A binder for this site on a DUF4878 domain-containing protein from Bacteroidales faced a mixed chemical problem: it had to cover aromatic and aliphatic side chains on a helical surface while accommodating the charged and polar groups among them and in the neighbouring loops. All structures and binding effects described here came from calculation, with no experimental measurement.

The target sequence was: MKNIASWKLILLGVMASACGGNMEKEYEQAKLTAEGFSAAFFNMDFDRAASFCAPESYPWIRFKASNITEKDLEVYNREQRLAESELDDLTFRNDSTAVAVCNLSHVLLTDSLERQATMAQEMTFRIPLIKRDGKWLVKMEGPLQSVK

The starting nanobody, numbered sequentially rather than by an antibody scheme, was: QVQLVESGGGSVQAGGSLRLSCVASGDTFSIEIYGWFRQAPGKEREGVAALNTGSGSTYYADSVKGRFTVSLDNAKNTVYLQMNSLKPEDTALYYCAATVPPPGSSSISDFKNYWGQGTQVTVSA

The two are predicted to dock like this:
Amino acid sequence: MKNIASWKLILLGVMASACGGNMEKEYEQAKLTAEGFSAAFFNMDFDRAASFCAPESYPWIRFKASNITEKDLEVYNREQRLAESELDDLTFRNDSTAVAVCNLSHVLLTDSLERQATMAQEMTFRIPLIKRDGKWLVKMEGPLQSVK
Amino acid sequence: QVQLVESGGGSVQAGGSLRLSCVASGDTFSIEIYGWFRQAPGKEREGVAALNTGSGSTYYADSVKGRFTVSLDNAKNTVYLQMNSLKPEDTALYYCAATVPPPGSSSISDFKNYWGQGTQVTVSA
């Protein structure tokens, strides 16, 4: 039920702004940012992932990078396909903050308590966004959180 | 350069508490994240807790959330891991880590990680 309400909030967030079509352009820019960031991040292209981010995200990107082991890379390199990201939901919480939910395919799962990293075929992640200088950027406040 | 020295490990019964300490020395004002990691024999190292020195934000692995607390005493350059309600599965060698970004770098990949030698925590049933 709450997931359906989030879709309705996105639709309301597209409604008229003082700048006419700017809200549609903001939605598309936020979508491309969330998809681009998450695809880069889960393909371990951390410099490209950072290019979508507010600087507050950089420590958490480095934290993720530091958590990747040689065995994790062996699992990842066995996979012959890159992670791909598709926006599932985008909820604007106010004029400057939003949350994107992205579906990721071919994702390396490295946060296992007692087992080796595995490749998940589909995973969904929350990507927090902040608007700065008219542009939506990823603002990580910790490691990315999966949905469910 | 940063050096990290952990202490506070030991043996405790299940349900008990321990507080780990990690004293940082050297270029400590450059540290952006303190992390606590653990590794049990035959298992992969896993991140347990982290603290962002700039924002104060913290992170906890699901397995320890609600039981462990990370904190920082800037005056002493010491990061703590308070471990409550300990379980046998918390038995591991615990490492303190510090992430230092390079000054003025254009690349995320140019960070340095510093690690302590580890302190053993053993939780008996």

Each design was compared with the template, meaning the best sequence up to that point. Substituted residues always belong to the nanobody.

The first design changed Asn113 to Lys in CDR3, where the asparagine only grazed the target's Ser66. This was predicted to stabilize the complex greatly, and it became the template. The lysine packed against Ser66 and hydrogen-bonded to both it and the target's Asn67, probably because its long, flexible chain could bring a donor within reach of them.

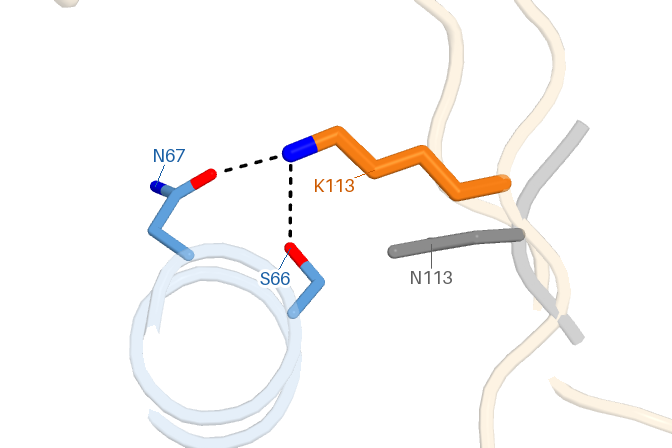
Asn113 to Lys beside Ser66 and Asn67, with the old side chain gray, the new one orange and target residues blue. The close-ups each come from a single predicted structure, whose polar contacts are dashed; the text goes by what most predictions agree on, which may be fewer bonds.

Next came Glu32 to Asn in CDR1 with Ser57 to Ala in CDR2. Glu32 had packed against the target's Pro59 and formed a salt bridge with its Arg62, while Ser57 lightly brushed its Trp60 and Glu141. The pair was far inferior by the score. Asn32 offered Arg62 only a neutral hydrogen bond and left Pro59, and Ala57 barely reached Trp60. Losing the charge pair was a plausible cause, though neither substitution was tested alone.

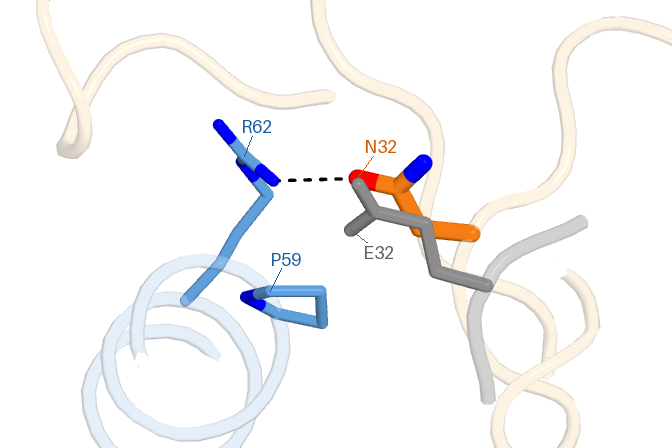
Glu32 to Asn, with the target's Pro59 and Arg62.

Another design combined Asn52 to Ser in CDR2 with Ser106 to Thr in CDR3. Asn52 had rested against the target's Trp60, and Ser106 had no lasting contact. Binding was predicted to improve, and both substitutions entered the template. Ser52 still met Trp60, Thr106 stayed off the target, and the nanobody's Ser57 now packed against the target's Glu141. A smaller residue at 52 may have let CDR2 settle closer, but the credit could not be divided.

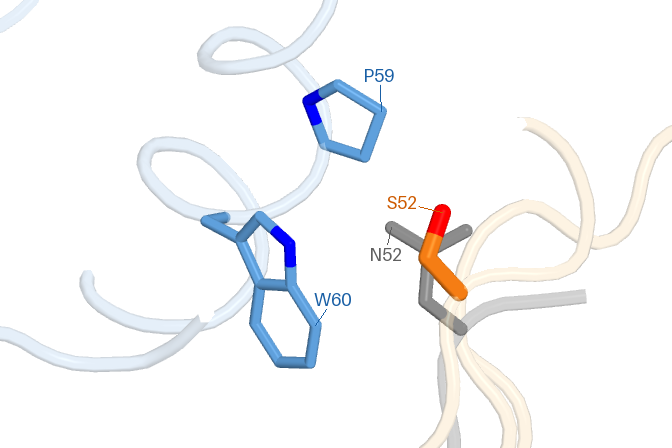
Asn52 to Ser, with the target's Pro59 and Trp60.

Leu51 to Ile, Ser57 to Trp and Ser107 to Gly were then made together. On the target, Leu51 had skimmed Trp60, Ser57 had lain against Glu141, and CDR3's Ser107 had hydrogen-bonded to Asp47. The combination was predicted to diminish binding sharply. Trp57 packed against Trp60 and Glu141, but Ile51 lost touch, Gly107 hardly reached Asp47, and the nanobody's Ala50 came off Trp60. The bulky indole may have displaced its neighbours, or glycine may have loosened CDR3.

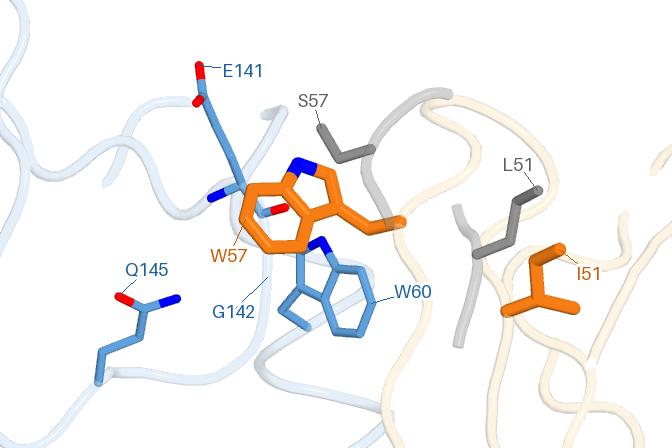
Ser57 to Trp and Leu51 to Ile, with the target's Trp60, Glu141, Gly142 and Gln145.

The following design carried Ser52 to Leu, Tyr59 to His and Ser109 to Arg, at positions that had packed against the target's Trp60, Pro143 and Phe46, respectively. It was predicted to destabilize the complex severely. Leu52 extended to the target's Pro59, His59 hydrogen-bonded to the backbone of its Glu141, and Arg109 made a salt bridge with its Asp47. However, the nanobody's Ser107 lost its bond to Asp47, and its Asp62 came near the like-charged Glu114 of the target. The new contacts apparently did not repay the disruption.

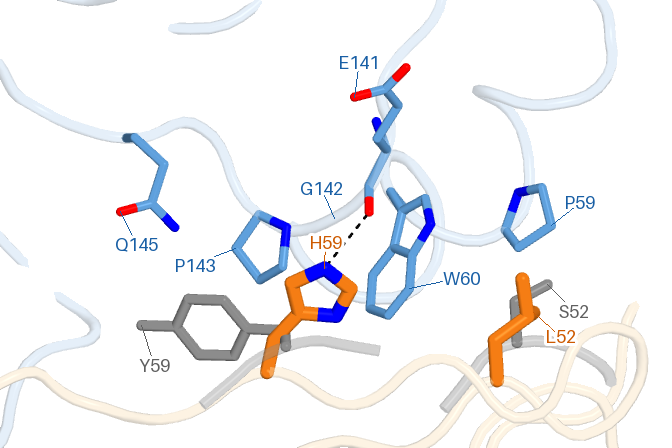
Tyr59 to His and Ser52 to Leu, with the target's Pro59, Trp60 and nearby loop residues including Glu141 and Pro143.

Ile33 to Phe in CDR1 was paired with Ala50 to Pro in CDR2. Both original residues had packed against the target's Trp60 and Phe63, and Ile33 also against its Pro59. The result was far inferior by the score. No reliable binding geometry emerged, so the contacts offered no explanation. In principle, phenylalanine could crowd this patch and proline could distort the strand leading into CDR2.

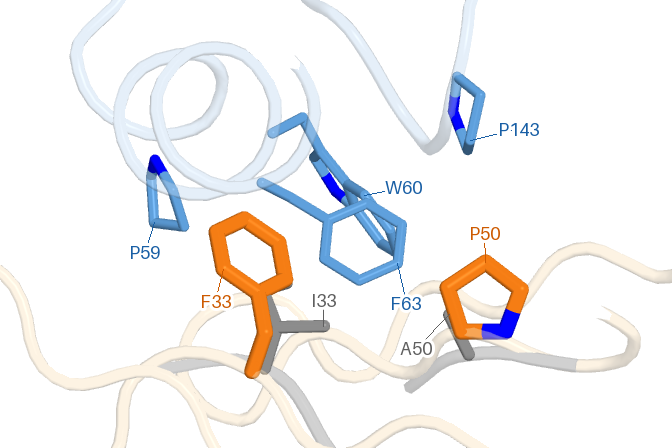
Ile33 to Phe and Ala50 to Pro, laid onto the earlier design's pose near the target's Pro59, Trp60, Phe63 and Pro143.

Phe111 to Leu altered a CDR3 ring that had lain across the target's Arg62, Ala65 and Ser66. This single substitution was predicted to impair binding greatly. Leucine kept Arg62 and Ser66 but missed Ala65, and the nanobody's Thr99 and Asp110 lost their contacts with Arg62. The broad ring probably both covered the helix and braced the surrounding loop.

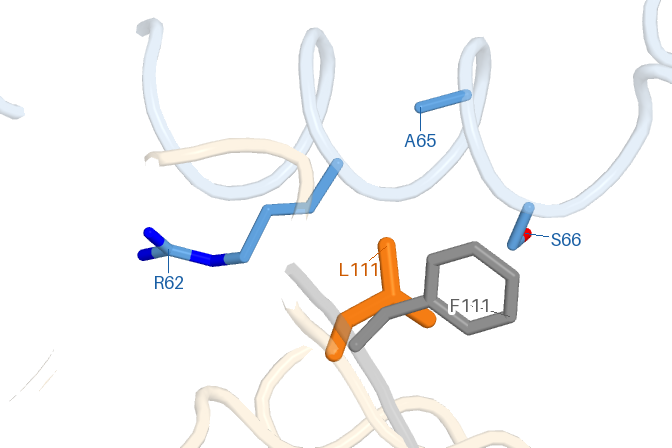
Phe111 to Leu, with the target's Arg62, Ala65 and Ser66.

Ser52 to Phe was tried alone, replacing the small residue against the target's Trp60. A large drop in binding was predicted. The ring touched the target's Pro59, Trp60 and Phe63, but the binding pose moved: the nanobody's Ile33 left Pro59 and Trp60, and its framework Phe37 left Phe63. Together with the leucine design, this suggested little spare room at position 52.

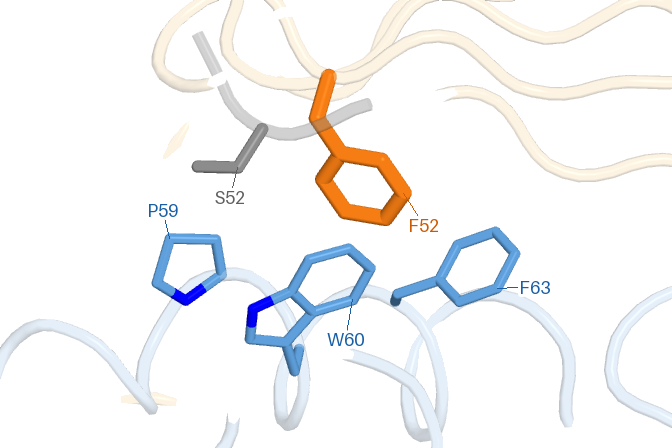
Ser52 to Phe, with the target's Pro59, Trp60 and Phe63.

Ile108 to Leu was then combined with Lys113 to Asn. CDR3's Ile108 had nestled among the target's Phe46, Asp47, Ala50, Tyr58 and Ile61, with a backbone hydrogen bond to Asp47, while Lys113 had bonded to its Ser66 and Asn67. The complex was predicted to be much less stable, and it could not be modelled with confidence. Undoing the earlier gain from lysine was the likeliest cause, leaving the effect of leucine unresolved.

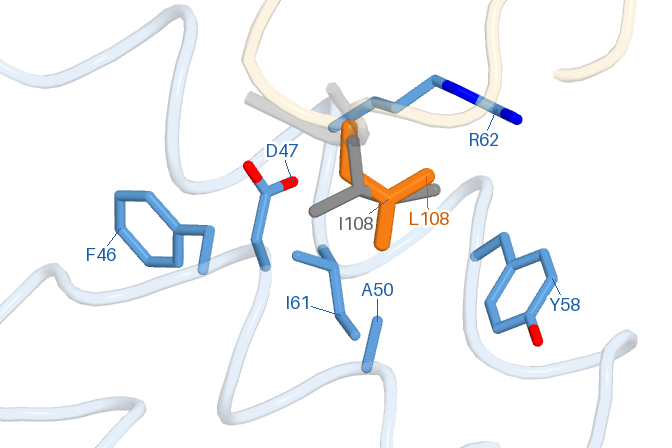
Ile108 to Leu, with the target's Phe46, Asp47, Ala50, Tyr58, Ile61 and Arg62.

Ser107 to Met replaced the hydroxyl that bonded to the target's Asp47. Predicted binding was essentially unchanged, and the template kept serine. Methionine packed against Asp47 while the nanobody's Ser109 took up hydrogen bonding to it, which may have compensated.

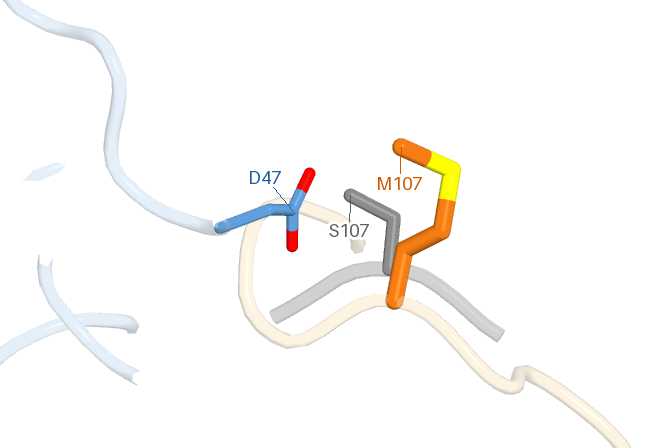
Ser107 to Met, with the target's Asp47.

Ser107 to Asn was next joined with Phe111 to Leu, changing the partner of the target's Asp47 and the ring over its Arg62, Ala65 and Ser66. This design was far inferior by the score. Asn107 scarcely met Asp47, and Leu111 again missed Ala65. Since Leu111 alone had caused a large predicted loss, it could account for this one.

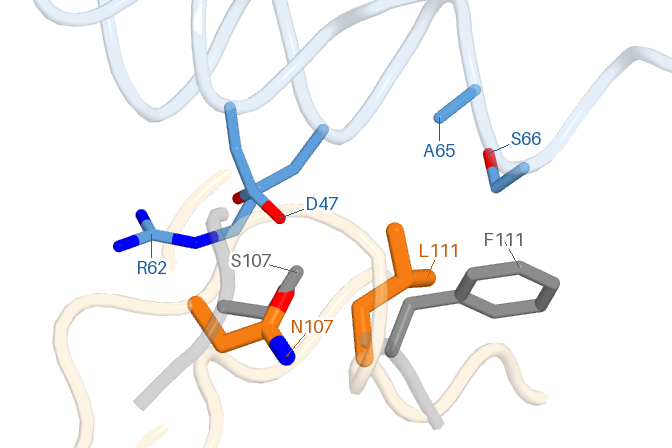
Phe111 to Leu and Ser107 to Asn, with the target's Asp47, Arg62, Ala65 and Ser66.

A further design made Leu51 to Ile, Thr99 to Ser and Lys113 to Tyr. Leu51 had grazed the target's Trp60, CDR3's Thr99 had packed against its Arg62, and Lys113 had engaged its Ser66 and Asn67. Binding was predicted to diminish steeply. The model gave no dependable placement, so removal of the lysine was a reasonable suspect but not an established cause.

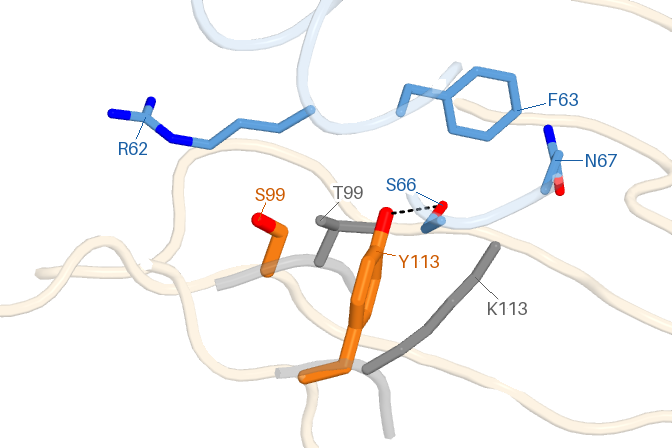
Lys113 to Tyr and Thr99 to Ser, with the target's Arg62, Phe63, Ser66 and Asn67.

Tyr59 to His was then tested alone, at the CDR2 position resting on the target's Pro143. It was about level with the template by the score and was not retained. Histidine kept Pro143, added the target's Trp60 and Gly142, and bonded to its Glu141 backbone, but packing was lost elsewhere, including that of the nanobody's Ser57 on Glu141. This pointed to Leu52 or Arg109 as the more likely liability in the earlier design containing His59.

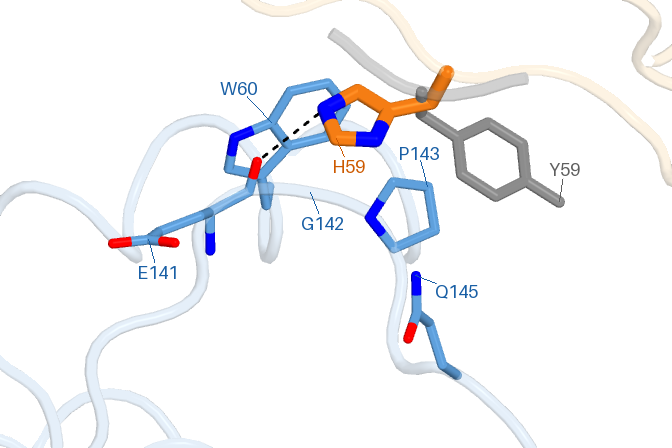
Tyr59 to His, with the target's Trp60, Glu141, Gly142, Pro143 and Gln145.

Lys113 to Gln put a neutral amide in place of the amine that bonded to the target's Ser66 and Asn67. It was predicted to destabilize the complex markedly. Glutamine retained a hydrogen bond to Ser66 but none to Asn67. As with asparagine, a polar group alone seemed insufficient without lysine's reach or charge.

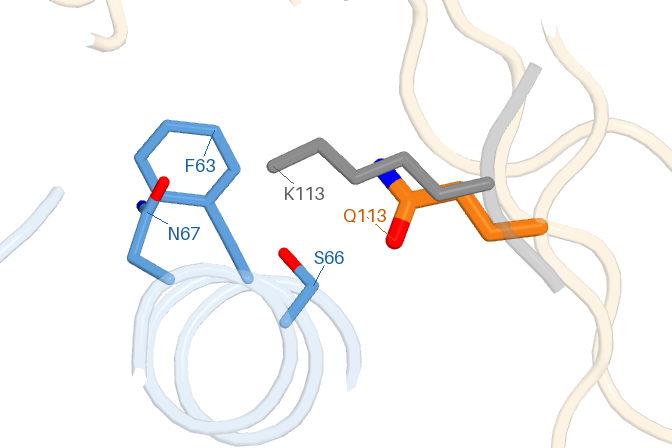
Lys113 to Gln, with the target's Phe63, Ser66 and Asn67.

Ile33 to Val, Thr99 to Val and Ile108 to Leu were made together. On the target, Ile33 had covered Pro59, Trp60 and Phe63, Thr99 had touched Arg62, and Ile108 had occupied the patch around Phe46, Tyr58 and Ile61. The set was predicted to boost binding and became the template. Val33 kept the same partners, Val99 added Phe63 and Ser66, and Leu108 packed only against Tyr58 and Ile61 while keeping the backbone bond to Asp47. In the framework, Arg45 gained a salt bridge to the target's Glu114, and Gly47 a backbone hydrogen bond to its Leu113. Exchanging threonine's hydroxyl for a methyl plausibly suited Phe63, although no substitution was isolated. Leu108 was evidently tolerable in this context.

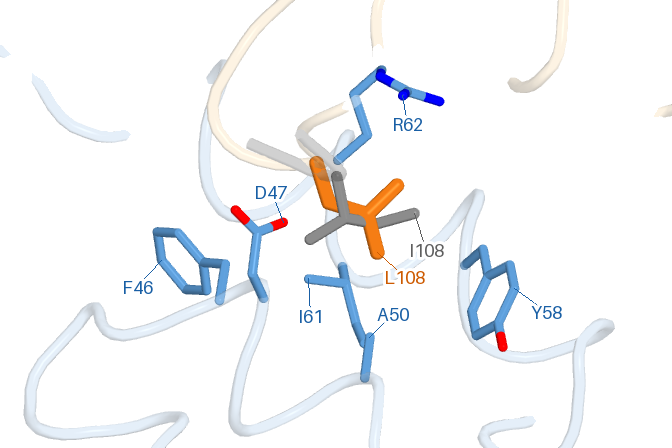
Ile108 to Leu, with the target's Phe46, Asp47, Ala50, Tyr58, Ile61 and Arg62.

Val33 to Phe was then combined with Ser55 to Tyr in CDR2 and Val100 to Tyr in CDR3. Val33 had packed against the target's Pro59, Trp60 and Phe63, Ser55 had no persistent partner, and Val100 just brushed its Arg62. These substitutions were predicted to impair binding heavily. Tyr55 reached the target's Pro55, Glu56 and Pro59, but Tyr100 remained peripheral and Phe33 held only Phe63. The nanobody's Phe37 and Gly47 also lost contacts. Crowding at 33 would fit both designs with phenylalanine there, though each had other changes.

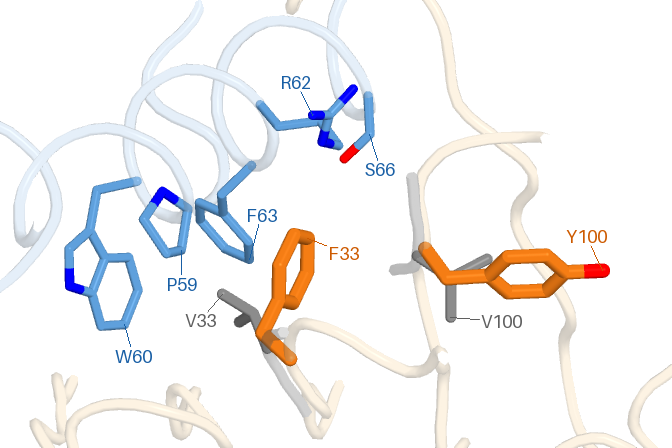
Val33 to Phe and Val100 to Tyr, with the target's Pro59, Trp60, Arg62, Phe63 and Ser66.

The best design overall therefore carried Ile33 to Val, Asn52 to Ser, Thr99 to Val, Ser106 to Thr, Ile108 to Leu and Asn113 to Lys. It was far superior to the start by the score, with a confidently modelled interface.

Its sequence was: QVQLVESGGGSVQAGGSLRLSCVASGDTFSIEVYGWFRQAPGKEREGVAALSTGSGSTYYADSVKGRFTVSLDNAKNTVYLQMNSLKPEDTALYYCAAVVPPPGSTSLSDFKKYWGQGTQVTVSA

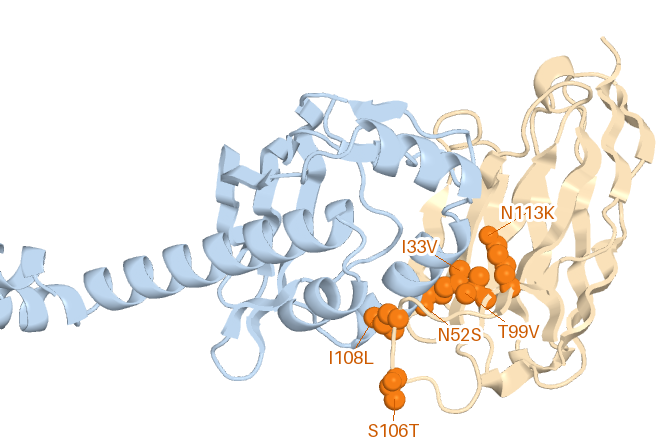
The final complex, with the target pale blue, the nanobody pale orange and side chains that differ from the start as orange spheres.

The predictions favored compact side chains against the target's Pro59, Trp60 and Phe63, supplied by the nanobody's Val33, Ala50, Ser52 and Val99, with framework Phe37 alongside. They favored an acid at binder position 32 facing the target's Arg62, and an aliphatic residue at 108 against its Tyr58 and Ile61, although the evidence there came from combined substitutions. The clearest preferences were Phe111 across the target's Arg62, Ala65 and Ser66, and Lys113 reaching its Ser66 and Asn67, and in the final model Glu114 as well. Binder positions 59 and 107 allowed some variation. The predictions disfavored shrinking the ring at 111, replacing the lysine at 113, and adding bulk at 52 or, less certainly, at 33 and 57, where larger side chains came with the loss of existing packing.